Engineer: The target is a bacterial reactive intermediate/imine deaminase.

Target sequence: MKKIIFTKNAPEPVGPYSQAVEKNGMLFISGQIGIDPSTGKLVAGDVSEQTDMVLKNIQAIVSEAGYGYNLQNILKCTIYLKDMAYYADMNSVYSKYFSSDAPARAAFAVRELPLDVMVEIEAIAMR

Starting minibinder: SEVDEEAIELIVEALEGLEELVELVVAALEDADDGGISDDDSEPIEDQMNAIFKLIVKLRRIRGNIENKRLKKLVKAVIDKTEEFFAIVQKLIQ

The two are predicted to dock like this:
């Protein structure tokens, strides 16, 4: 039976999806955007502030799932950008969370993102 | 307010947790040899860090609703300094 992960410390789902799902020691984390769970609104600022909030939301989800406070158990991140012009600023913030033994990664621009955000990140963790 | 009271309780609990973390780290360093801190000593440290972090994510969630502006600033400081300290501890137990 798959395990559904839910925490108020990350944005609550607004549709037919879970914040994350775990089965057999694998954790599949839904794409996170820069909604601040304390306000329910997108963080103010540019892609740097959005990336930081995205990664904080992922931290809250993995912590709830029992995968630890840091992101050491993440194996793969997929990063969706509104425009590749945001890549350098996104990467600068991202590297603060993944300074060593970084996960596998794909990063690319897409036609549109929810709420016209600049960045969305999904992840897979394993323990 | 209820949110302000919750924030104070969480700060106190986080600081108590950090005191225990320091004690665990000091004890592990006293036991360490040339190979560094053992896995047996690192595990309780990591468990304590994870417990404290659960308080940190709660503080992150409620901070936007804190009414007292000085308390809101204190909460941010506790979050930031805890994360800075965690980075130091993580390097020691690696």
């Amino acid at each position: 039976m798959k395990k559904i992960i839910f925490t108020k410390n990350a944005p609550e789902p607004v549709g037919p999806y879970s914040q994350a799902v775990e089965k057999n020691g694998m954790l599949f984390i839904s794409g996170q955007i820069g909604i601040d769970p304390s306000t329910g609104k997108l963080v103010a600022g540019d892609v740097s502030e959005q990336t930081d909030m995205v990664l904080k939301n992922i931290q809250a989800i993995v912590s709830e799932a029992g995968y630890g406070y840091n992101l050491q158990n993440i194996l793969k991140c997929t990063i969706y950008l509104k425009d590749m012009a945001y890549y350098a600023d996104m990467n600068s913030v991202y590297s603060k969370y993944f300074s060593s033994d970084a996960p596998a990664r794909a990063a690319f621009a897409v036609r549109e993102l929810p709420l016209d955000v600049m960045v969305e990140i999904e992840a897979i963790a394993m323990r | 307010s209820e949110v302000d009271e919750e924030a104070i309780e969480l700060i106190v609990e986080a600081l108590e947790g950090l005191e225990e973390l320091v004690e665990l780290v000091v004890a592990a360093l006293e036991d360490a040899d040339d190979g560094g801190i053992s896995d047996d000593d690192s595990e309780p440290i990591e468990d304590q860090m994870n417990a404290i972090f659960k308080l940190i994510v709660k503080l992150r969630r409620i901070r936007g609703n804190i009414e007292n502006k000085r308390l809101k600033k204190l909460v941010k400081a506790v979050i930031d300094k805890t994360e800075e300290f965690f980075a130091i501890v993580q390097k020691l137990i690696q």

Analyst: All structures and binding changes here are computed predictions, not measurements.

Engineer: What does F53->N/R60->D do to the binder?

Analyst: It is predicted to be strongly deleterious. In the starting design, our reference, F53 rests against target Q59, S63 and Y69, while R60 meets target K56 and hydrogen-bonds to Q59. The mutant has no reliable placement, perhaps because shorter polar side chains cannot replace those contacts.

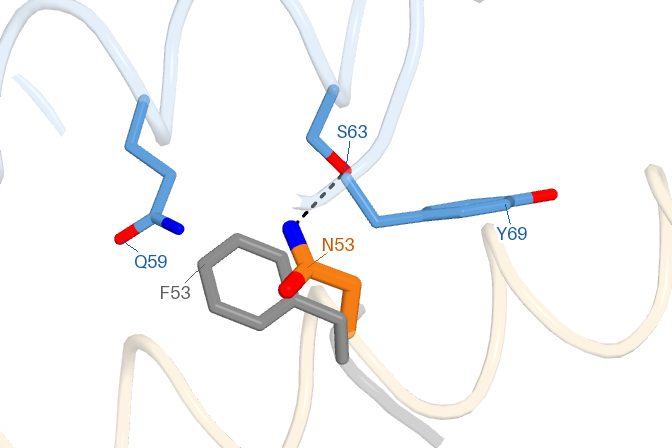
F53->N near target Q59, S63 and Y69, with the old side chain gray, the new orange and target residues blue. The close-ups each come from a single predicted structure, whose polar contacts are dashed; the text counts only contacts that most of the models share.

Engineer: And K54->Q/V57->H/F86->Y?

Analyst: The prediction is strongly deleterious, with no dependable pose. Binder V57 normally contacts target N9 and A60, and binder F86 contacts target Y69. Larger, more polar replacements may fit poorly there.

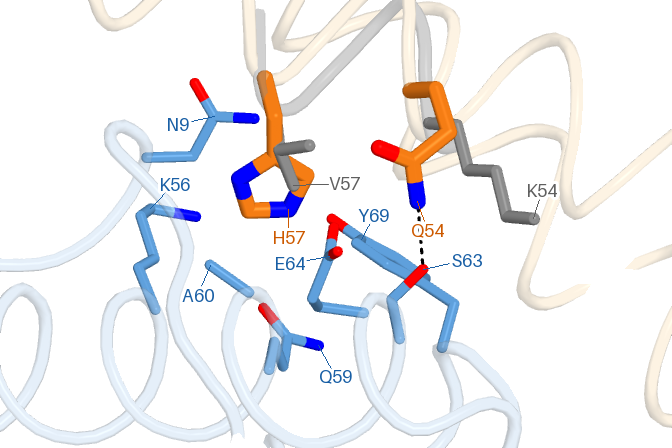
V57->H and K54->Q near target N9, A60 and S63.

Engineer: What about K58->L/R60->E/R61->Y?

Analyst: This is also predicted to be strongly deleterious. It removes the arginines that hydrogen-bond to target Q59 and N9, and no credible complex emerges to show replacement contacts.

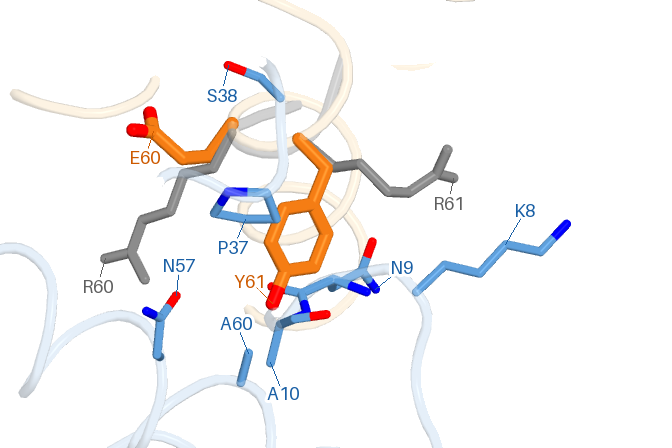
R61->Y and R60->E overlaid on the reference pose, near target K8, N9 and S38.

Engineer: How does N50->D/F53->G/R61->A fare?

Analyst: It is predicted to be beneficial and becomes the reference. Binder D50 keeps the hydrogen bond to target Y69's backbone and adds one to Q72, whose amide suits a carboxylate. Binder A61 still touches target N9.

Removing the phenyl ring may let helix 2 settle differently: its I56 and V57 now reach target Y69, and its K54 reaches target S63, though binder M49, N65 and Q90 lose contacts. No edit can be credited alone.

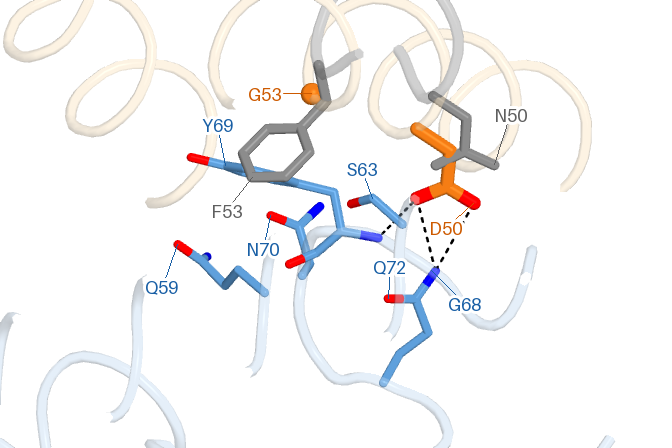
N50->D and F53->G near target G68, Y69 and Q72.

Engineer: What comes of G64->A/V78->T?

Analyst: The pair is predicted to be neutral and is not kept. Binder A64 only grazes target S38 and T39, where glycine grazed S38. Position 78, on binder helix 3, makes no consistent target contact.

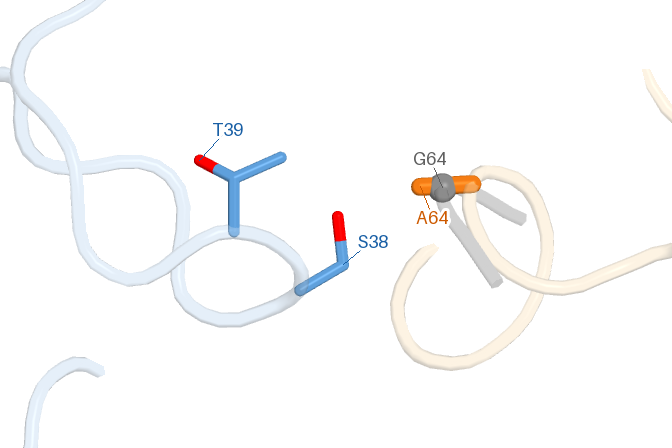
G64->A beside target S38 and T39.

Engineer: And I8->V/V57->L/A61->R?

Analyst: That mutant is predicted to be deleterious. Binder R61 regains its hydrogen bond to target N9, but L57 lacks valine's contact with that residue, and binder K54 leaves target S63. Binder position 8 is off the interface, so disturbed helix 2 packing is a plausible cause.

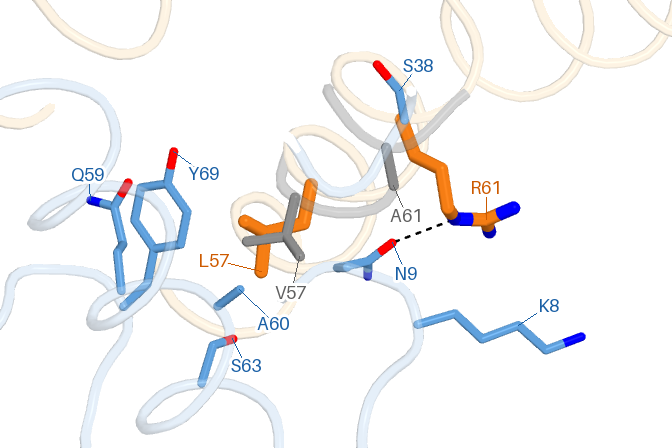
V57->L and A61->R near target K8, N9 and A60.

Engineer: What about G35->D/G64->A?

Analyst: It is predicted to be neutral, so the reference stands. Binder loop position 35 has no lasting target contact, and A64 again just brushes target S38 and T39.

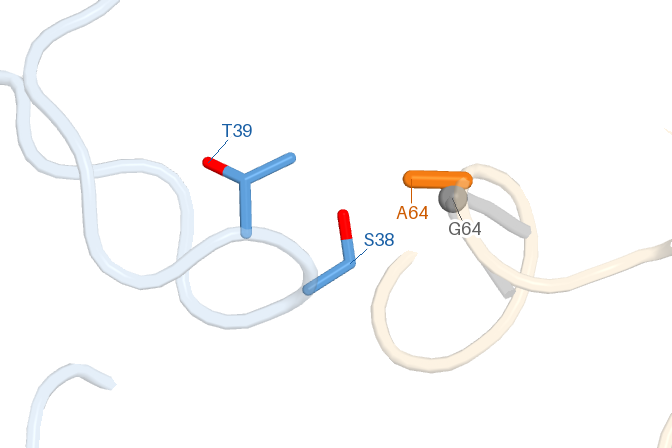
G64->A near target S38 and T39.

Engineer: How about G53->F/V57->Q?

Analyst: Together they are predicted to be strongly deleterious, leaving no trustworthy pose. Polar glutamine replaces a valine seated against target N9, A60 and Y69. The starting binder accommodates F53, so the ring is not forbidden in every context.

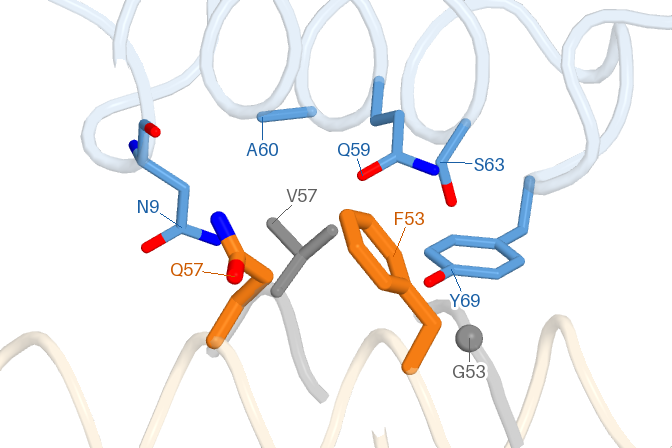
V57->Q and G53->F near target N9, A60 and Y69.

Engineer: And G53->F/A61->K/K76->I?

Analyst: Again the prediction is strongly deleterious, without a settled placement. Binder V57 is intact this time, so the ring may conflict with the newer packing around target Y69, or lysine may fit worse than alanine against target N9.

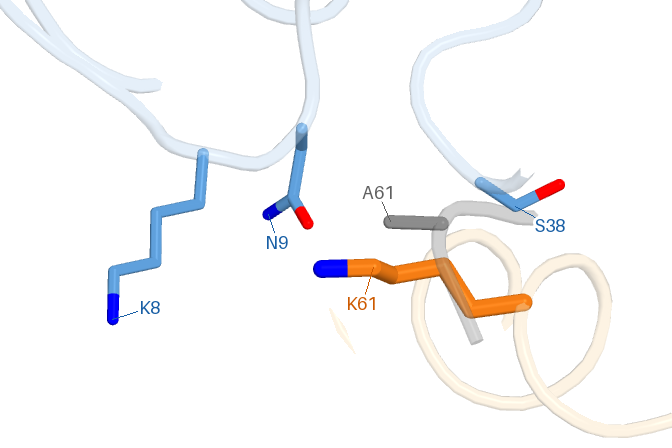
A61->K near target K8, N9 and S38.

Engineer: What does G53->V/K54->N/V57->Q give?

Analyst: It is predicted to be strongly deleterious. These helix 2 positions face target N9, A60, S63 and Y69 in the reference. Added bulk at 53 and polarity at 57 could spoil that fit, but the mutant's pose is too uncertain to tell.

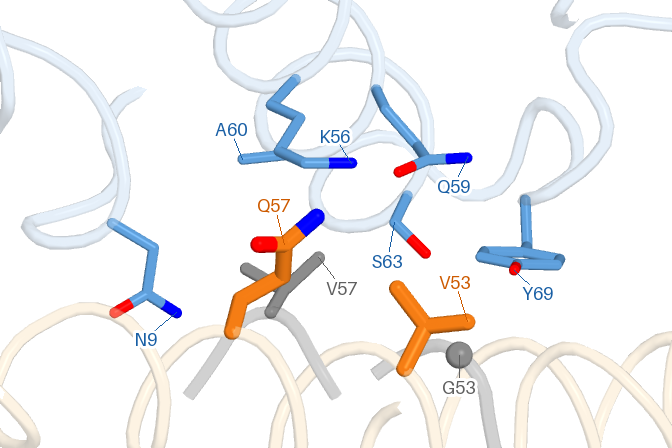
V57->Q and G53->V near target A60, S63 and Y69.

Engineer: And L55->H/N65->K?

Analyst: This pair is predicted to be beneficial, and both edits enter the reference. The contacts do not explain why: binder position 55 stays off the interface, 65 still skims target S38, and binder K54 loses its packing against target S63.

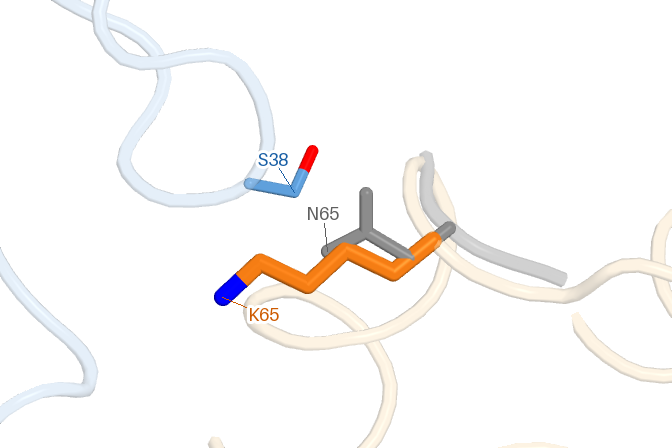
N65->K beside target S38.

Engineer: What happens with V57->G/R60->D?

Analyst: A strongly deleterious effect is predicted, with no reliable complex. Glycine removes the side chain lying against target A60, S63 and Y69. Aspartate might relieve repulsion between binder R60 and target K56, but sacrifices the arginine's packing and its hydrogen bonds to target Q59 and Y69.

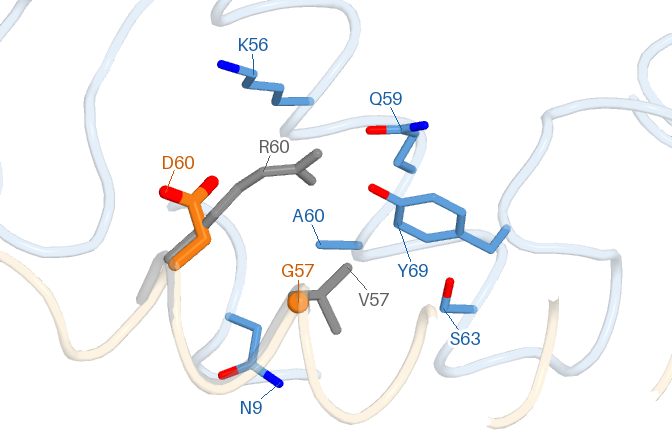
R60->D and V57->G overlaid on the reference pose, near target K56, Q59 and Y69.

Engineer: How does R60->M/K65->L/Q90->H do?

Analyst: It is predicted to be deleterious. Binder M60 lies against target M53 and K56, and binder R63 gains a salt bridge to target D36. However, R60's hydrogen bonds disappear, as does binder Q90's contact with target N70, and these losses may outweigh the gains.

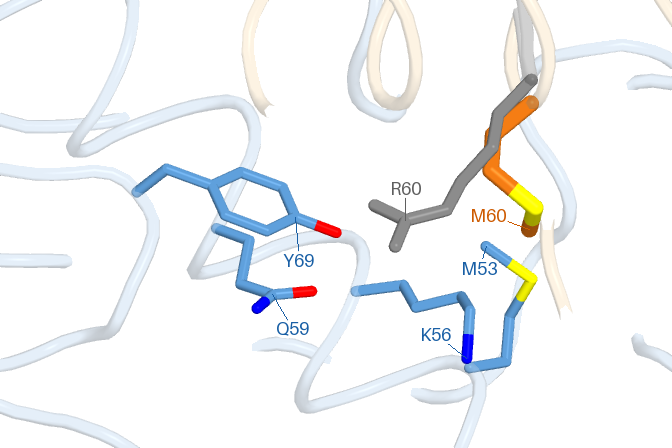
R60->M near target M53, K56, Q59 and Y69.

Engineer: And E46->H/G53->E?

Analyst: The mutant is predicted to be strongly deleterious and lacks a convincing pose. The original residues only brush target Q72 and Y69, respectively. Little direct contact is at stake, so crowding or burying a charge at binder position 53 is a possible cause.

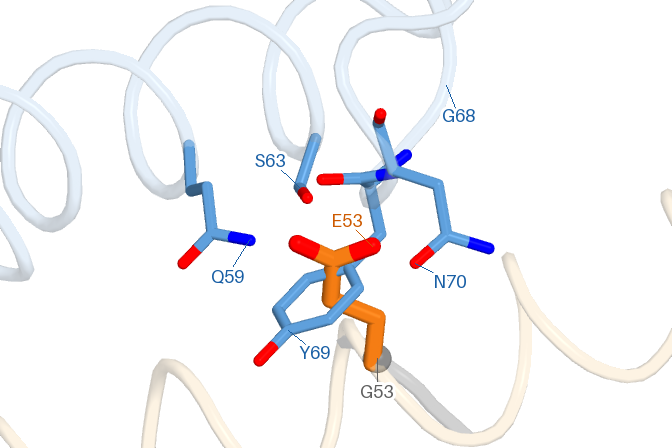
G53->E overlaid on the reference pose, near target S63, G68 and Y69.

Engineer: What about D50->P/K58->H/R60->Y?

Analyst: It is predicted to be strongly deleterious. Binder Y60 meets target M53 and K56, and contacts form with target N9, D36 and S38. Yet binder P50 loses the hydrogen bonds to target Y69 and Q72, and binder Q90 leaves target N70. Proline may also distort helix 2.

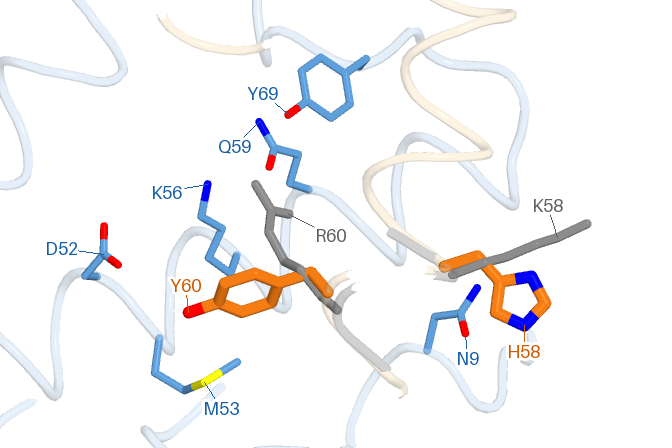
R60->Y and K58->H near target N9, M53 and K56.

Engineer: And V26->E/R60->Y/G64->A?

Analyst: This is predicted to be beneficial and becomes the reference. Binder Y60 gives up arginine's hydrogen bonds but rests on target M53 and K56 without charge repulsion. Binder R63 forms a salt bridge with target D36. Target S38 gains packing from binder A64 and hydrogen bonds with R63 and the A61 backbone.

Binder E26 makes no steady target contact, and G64->A appears earlier in neutral mutants. That suggests tyrosine helps when binder D50 is retained, though no mutant isolates it.

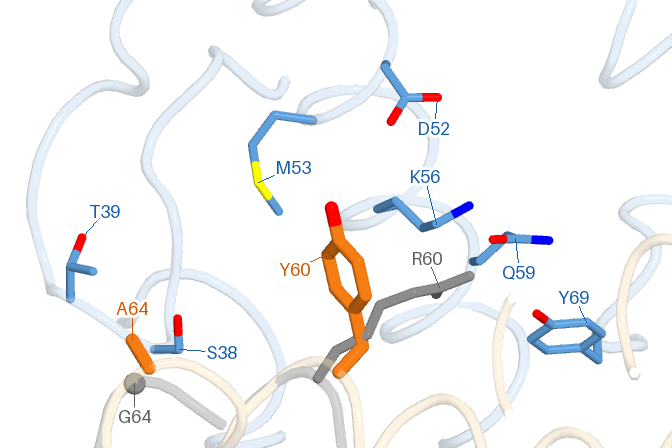
R60->Y and G64->A near target S38, M53 and K56.

Engineer: What does K54->L/Y60->F/R63->Y do?

Analyst: The prediction is deleterious. Binder F60 preserves the packing on target M53 and K56, and position 54 remains marginal. Binder Y63 loses the salt bridge to target D36 and the hydrogen bond to S38, a likely cost, although the missing hydroxyl at 60 could matter too. Backbone bonding to target S38 shifts from binder A61 to A64.

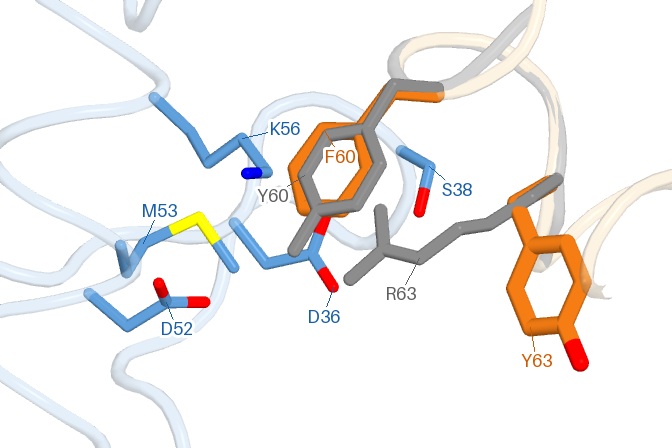
Y60->F and R63->Y near target D36, S38, M53 and K56.

Engineer: Which design is best overall?

Analyst: The one carrying V26->E/N50->D/F53->G/L55->H/R60->Y/R61->A/G64->A/N65->K. Together these edits are predicted to be strongly beneficial relative to the start, with a confidently modelled interface.

Final sequence: SEVDEEAIELIVEALEGLEELVELVEAALEDADDGGISDDDSEPIEDQMDAIGKHIVKLYAIRAKIENKRLKKLVKAVIDKTEEFFAIVQKLIQ

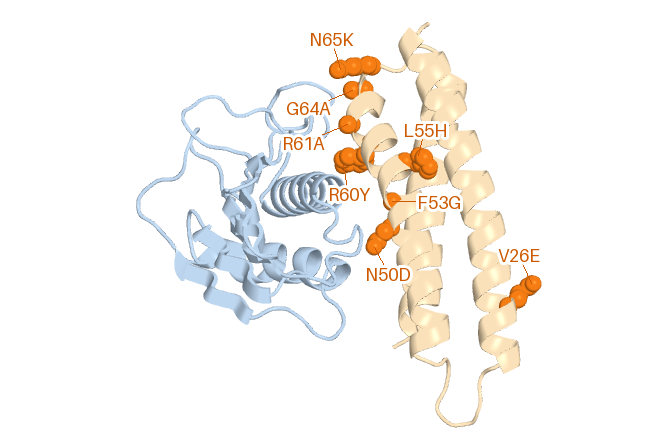
The final complex, with the target pale blue, the binder pale orange and changed side chains as orange spheres.

Engineer: So what does this target want from a binder?

Analyst: The predictions favor surrounding target Y69 with hydrophobic side chains: binder I56 and V57 from helix 2, and F86 from helix 3. They favor an aspartate at binder position 50 for hydrogen bonds to target Y69 and Q72, tyrosine at 60 against target M53 and K56, and arginine at 63 for target D36 and S38. On helix 3, binder E83 pairs with target K56 and hydrogen-bonds to Y69, while binder Q90 meets target N70.

Small residues complete the modelled fit, with glycine at binder position 53 and alanine at 61 and 64. The predictions argue against restoring bulk at 53, replacing V57, or placing proline at 50 or an acid at 60, though each warning comes from mutants with several edits.